How do you grip a protein surface that mixes several arginines and a lysine with a glutamate, a few polar groups and only a little exposed hydrocarbon? Charges need partners, buried polar groups need hydrogen bonds, and everything has to fit. That is the problem posed by our target, an HxlR family transcriptional regulator from Stackebrandtia nassauensis.

Here is the target: MMDVMALGKGYGNQDCSMARGLELVGERWTLLIVRDAFYGVRRFSDFLAHLEIPRAVLSERLQYLTDMGVLSKDSHEGSTRAEYALTDTGLALWPVLASLSQWSNEYLHSEAGPYLIYEHDPCGTELADRLNCPTCGERVRLADIATSPGPAANRTRDDVVSRSLLKRRRLLDPIR

And here is the starting design, a 65-residue minibinder: SEEARQKEIAEVRVELAAAQETLEQLYREYGDAIESGTATDFQRRLIGATEQQVINLQNELAALQ

A model of the two together, with the target as the first chain:
């Protein structure tokens, strides 16, 4: 131990599952990076452009998420460029993102409404909680979720991710 | 195709230059702290991650060529 005034901001004296989860996902940008991976963002430059995050911070966050097994870093078939994708552990974060977004939509409401609309692709029903289809009466598969631009969609941004999200797309489909 | 490969080479070169510039900025800002052993864990992680990004882009460029 280097000294009493360690520079970290961890929850070392909190020994509970919430604190352990926050050690992983509680840093700035982390859940937004995971969110973009669900949208199908794979490439460093696309994360960088869409999030407008400092490069060194993105490098550090992607490395951390890879080291923790939330993302994997591999070459995509038919490309030599390194790409990041959600692992099974990373995919299990979808309910965390969905619940946080639902809470935020209810209590941190903006007049413009949501940026994206989530639908159960096979039947077209909106997934208000992003998890369950009220028409089919079941928990949806992630691959069956589609996104479309919502009322608050920003139509002025020209990065490839923002432009791709202005069209109906399936969750997890690679943007490129 | 050769056209797609050349386009990807050009993109990687731009990204590599940006990562190298970022790394130079980090060394300017924190280089004295690194050499004196006073750099924070966060500063060390930023530098290390950026160094690895440069290495990765160099490898991607070599693989495309």

Every structure I describe, and every effect on binding, is computed rather than measured.

The binder presents two helices. On the first, E8, V12 and E15 gather around the target's R81, while T22 rests on the target's R55. On the second, R45, L46, A49 and Q53 meet the target's F44 and its helical stretch from A56 to E60, and the binder's own E60 and L64 reach the target's T80 to A82 loop. Both chains have an E60, so I will say whose I mean. Swaps are always in the binder, and each mutant is built on the best design so far, which I call the baseline.

We begin with A49S and L64E together. Judged against the baseline, this mutant's predicted hold on the target is looser. A49 sits against the target's S59 and E60, and L64 against its T80. Both swaps put a polar group where hydrocarbon does the packing, and the mutant has no reliable placement on the target. Either swap could be responsible.

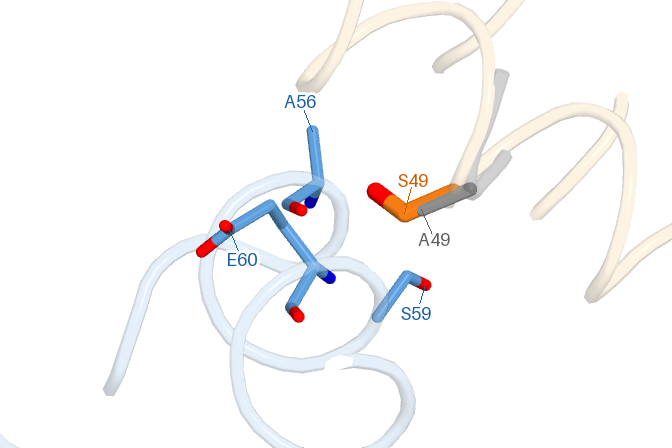
A49S laid onto the earlier design's pose near the target's A56, S59 and E60, with the old side chain gray, the new one orange and target residues blue. The close-ups each come from a single predicted structure, whose polar contacts are dashed; a bond that most other predictions lack is treated as absent in the text.

Next is E60Y, and as far as predicted binding goes, it is detrimental. The binder's glutamate packs on the target's R81, forms a salt bridge with it and hydrogen bonds to the backbone of the target's A82. The tyrosine mutant yields no trustworthy complex, but I would infer that a bulky, neutral ring cannot replace a carboxylate that serves both a charge and a backbone.

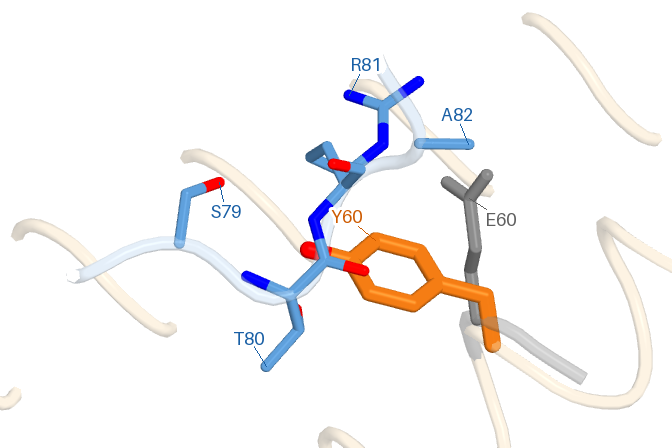
E60Y laid onto the earlier design's pose, with the target's S79, T80, R81 and A82.

Set E15M beside the baseline, and the prediction comes out worse. E15 hydrogen bonds to the target's S45 and pairs with its R81. Methionine has similar reach but no charge, and is a poor hydrogen bond partner. Its contacts cannot be read with confidence, though losing the acid is the likely cost.

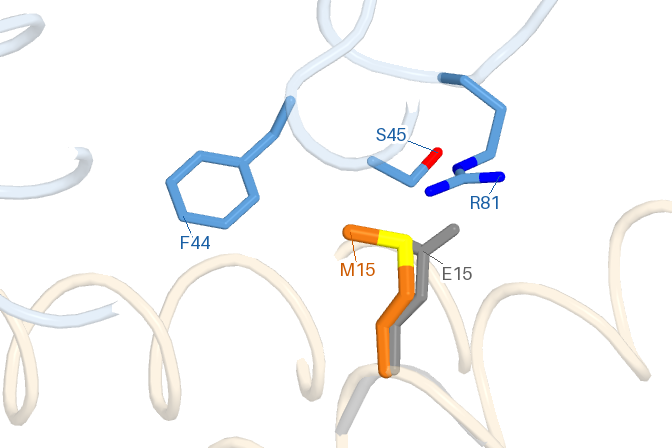
E15M laid onto the earlier design's pose, with the target's F44, S45 and R81.

Now take V12K with Q53I. The modelled grip is looser than the baseline's, and the docking becomes uncertain. V12 packs on the target's R81, so lysine would bring positive charge next to positive charge. Q53 packs on the target's F44 and hydrogen bonds to its S59, and isoleucine changes both the polarity and the shape there. We cannot divide the blame.

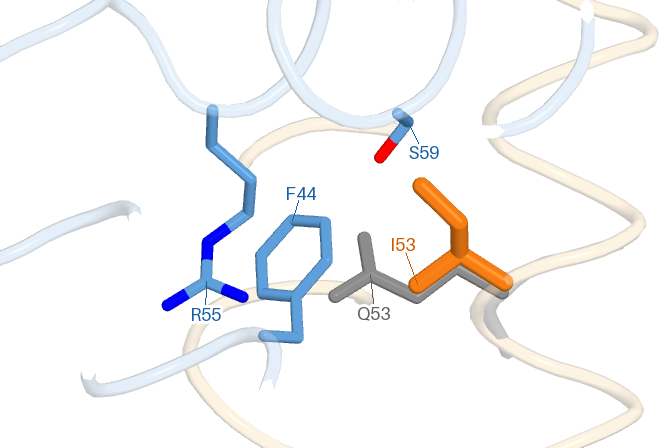
Q53I laid onto the earlier design's pose, with the target's F44, R55 and S59.

For binding, L57D is predicted to be detrimental. L57 makes no steady contact with the target, and the mutant has no dependable pose, so contacts do not explain this one. Aspartate is a poor helix former, and it may disturb the binder's own structure.

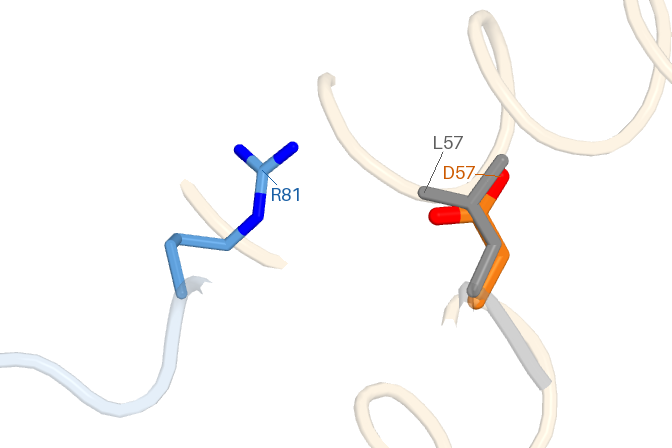
L57D laid onto the earlier design's pose, with the target's R81.

With A18G, the comparison comes out far better in predicted binding, and this becomes the baseline. Alanine only grazes the target's R55, and so does glycine. Elsewhere, E15 gains packing on the target's S45, while E8 loses its packing on the target's R81 and L64 on its T80. Those shifts hardly account for so large a gain. Perhaps removing the methyl group lets the first helix settle more comfortably beside the arginine.

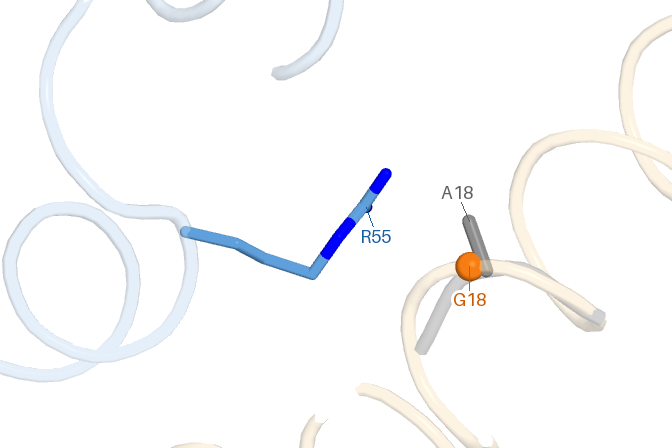
A18G, with the target's R55.

Then comes A49Q, whose expected hold is far looser than the new baseline's. Alanine fits against the target's S59 and E60 with just a methyl group. Glutamine needs much more room, and no convincing complex emerges. I suspect that the two helices lie too close here to admit it.

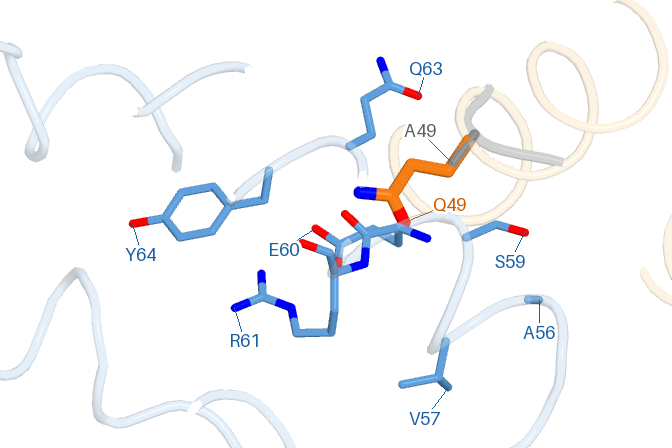
A49Q laid onto the earlier design's pose, with target residues including A56, S59, E60 and Q63.

F42A, in terms of computed binding, is severely detrimental. The phenylalanine only brushes the target's E60, yet with alanine the binder has no clear position on the target. So slight a contact does not explain the loss. The ring might be supporting the binder's shape at this end of the second helix.

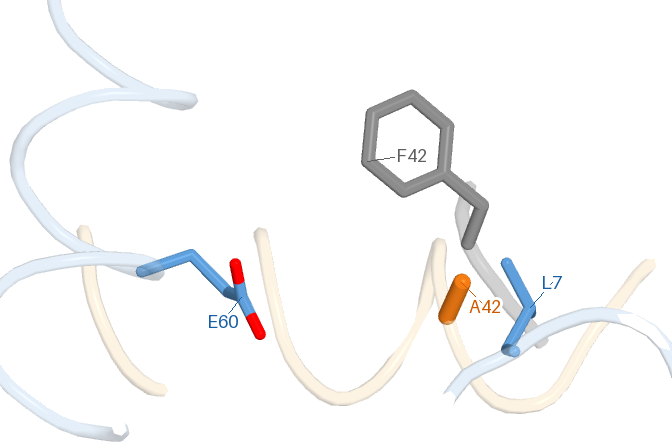
F42A, with the target's L7 and E60.

Put A49N against the baseline, and the prediction is far worse, with no well-defined pose. Asparagine is shorter than glutamine, but it still brings an amide to where a methyl group meets the target's S59 and E60. All three replacements we have seen here are larger and more polar than alanine, so crowding and the cost of burying a polar group are both plausible.

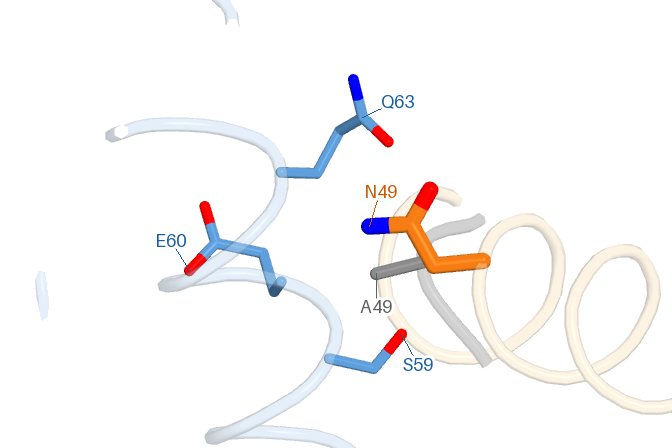
A49N, with the target's S59, E60 and Q63.

What about E15D? Its modelled hold is neither appreciably firmer nor looser, and we keep the glutamate. The shorter aspartate gives up the hydrogen bond and the packing with the target's S45, but retains the salt bridge to its R81. Recall the methionine at this position: together, these mutants suggest that the charge matters more than the serine contact.

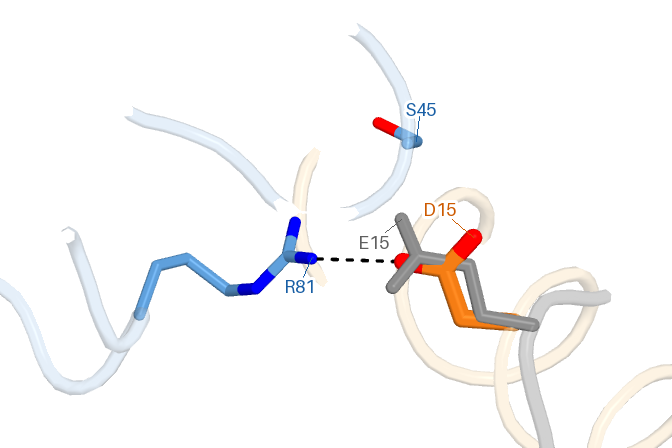
E15D, with the target's S45 and R81.

As for D41R, its predicted effect on binding is strongly detrimental. D41 has no lasting contact with the target, and the arginine mutant cannot be placed with confidence, so the contacts offer no explanation. One possibility lies within the binder. An acid near the start of a helix generally stabilizes it, whereas arginine adds positive charge about a turn from the binder's R44 and R45.

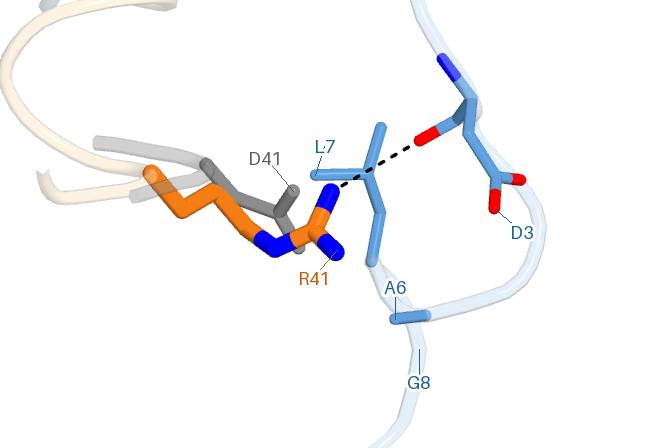
D41R, with the target's D3, A6, L7 and G8.

Compare R45D with the baseline, and the computed result is far worse. R45 packs on the target's E60 and forms a salt bridge with it, although it also lies near the like charge of the target's R61. You might expect an acid to relieve that repulsion, but the mutant finds no secure pose. Presumably the salt bridge is worth more, and aspartate would now confront the target's glutamate with another negative charge.

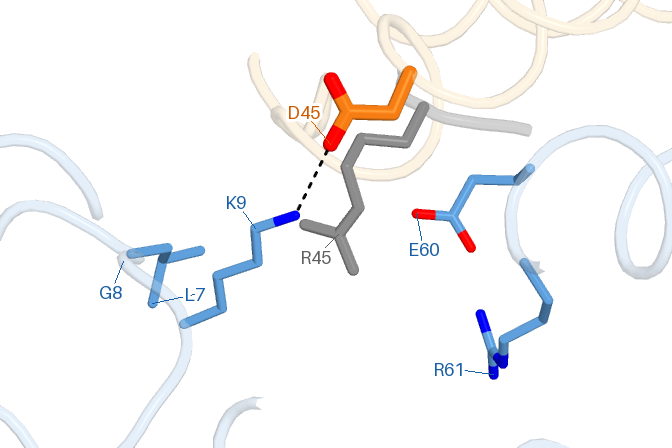
R45D, with target residues including K9, E60 and R61.

Now Q53L. Judged against the baseline, its predicted hold is far firmer, and we carry it forward alongside A18G. Glutamine packs on the target's F44 and hydrogen bonds to its S59. Leucine surrenders that bond and packs on both F44 and R55 of the target. The serine finds a new partner in the backbone of the binder's A49, while T22 gains a hydrogen bond to the target's R55 and E8 returns to its R81.

My reading is that an aromatic ring and an arginine's hydrocarbon stem make a good seat for a nonpolar side chain. Isoleucine is nonpolar too, but it branches closer to the backbone, and it came paired with V12K, so we never saw its effect alone.

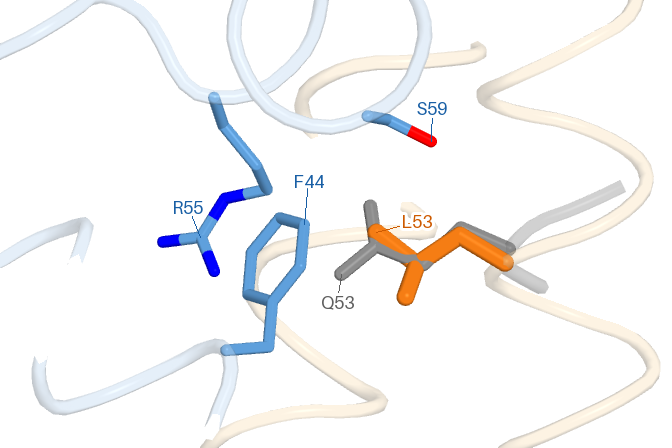
Q53L, with the target's F44, R55 and S59.

As far as modelled binding goes, F42L is heavily detrimental. The faint contact with the target's E60 gives way to an equally faint one with its M5. Meanwhile T22 stops packing on the target's A56, and R45 stops packing on the target's E60 and moves away from its R61. Since alanine also fares badly, I infer that the large ring helps position the surrounding interface in a way these smaller side chains cannot.

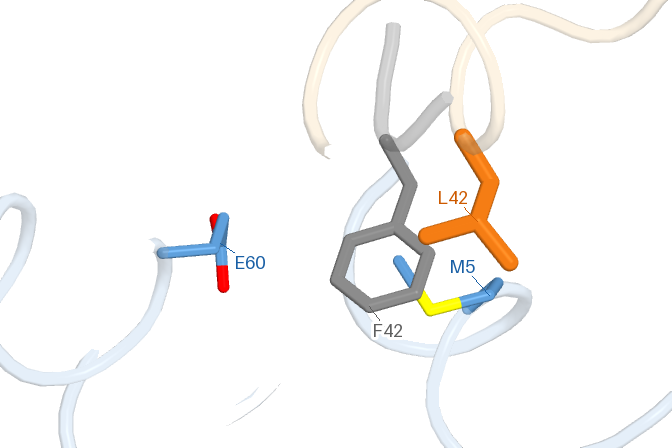
F42L, with the target's M5 and E60.

Weigh Q52I against the baseline, and the two are predicted to be roughly equivalent, so the glutamine stays. Either side chain makes only glancing contact with the target's Q63. At the rim of the interface, added hydrocarbon apparently has little to pack against.

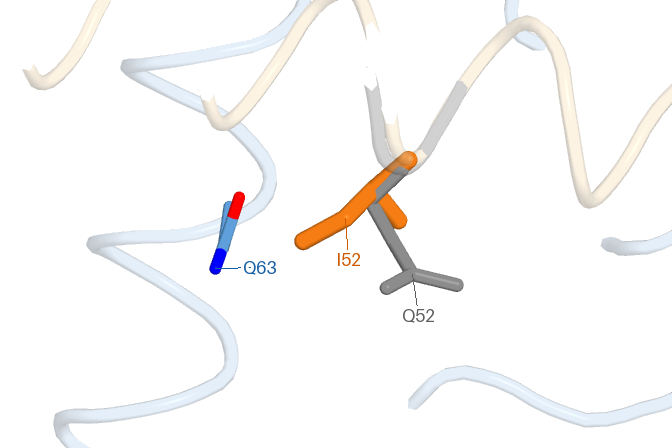
Q52I, with the target's Q63.

Consider E8D with N56D. This mutant's expected hold is firmer than the baseline's, and both swaps are kept. D8 preserves the packing on the target's R81 and adds a hydrogen bond to its T80. N56 is only just within reach of the target's K73, whereas D56, nearly the same shape but charged, forms a salt bridge with it. Elsewhere, E11 gains a salt bridge to the target's R43, and the binder's E60 loses packing on the target's T80. Both swaps make chemical sense, but neither can claim the gain alone.

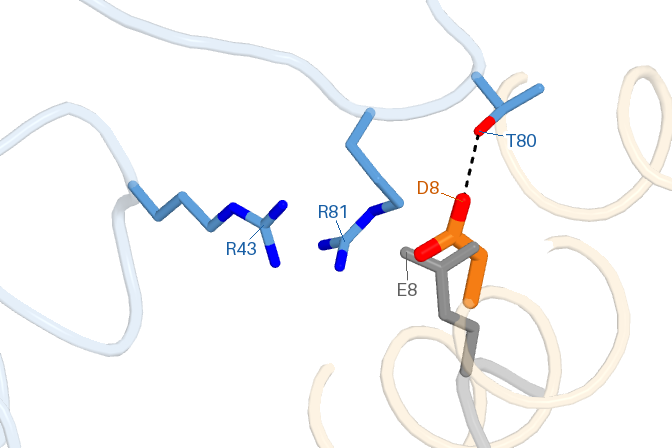
E8D, with the target's R43, T80 and R81.

That gives us the best design overall, carrying E8D, A18G, Q53L and N56D: SEEARQKDIAEVRVELAGAQETLEQLYREYGDAIESGTATDFQRRLIGATEQLVIDLQNELAALQ

It is predicted to bind far better than the starting design, and its interface is modelled with confidence. In this complex, the backbone of G18 hydrogen bonds to the target's R55, and E11 pairs with the target's R43, R81 and R176.

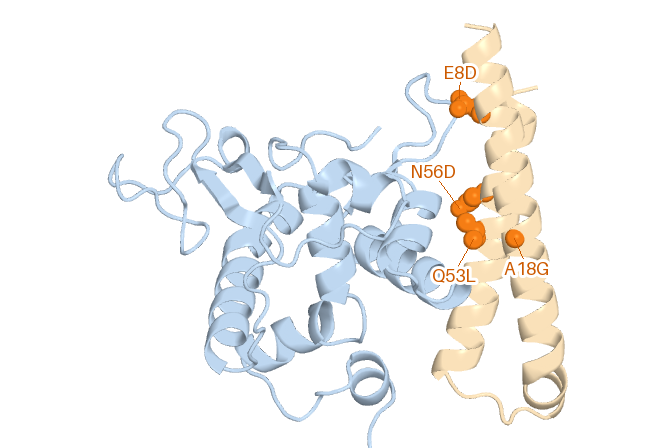
The whole final complex, with the target pale blue, the binder pale orange and the side chains that differ from the start as orange spheres.

So what does this target want? The predictions favor acids facing its basic patch: glutamate or aspartate at binder position 15 and glutamate at 60 for the target's R81, with D8, E11 and D56 adding contacts that were not tested individually. Opposite the target's E60, they favor keeping the binder's R45.

In the middle, they favor a close fit: glycine at 18 beside the target's R55, alanine at 49 against its S59 and E60, and leucine at 53 on its F44 and R55, with T22, L26 and L46 packing around its A56. Position 52 appears to accept either glutamine or isoleucine.

They argue against enlarging position 49 with a polar group, removing the acids at 15 and 60, or reversing the charge at 45. And they favor leaving the binder's D41, F42 and L57 in place, because a residue can scarcely touch the target and still matter to the predicted complex.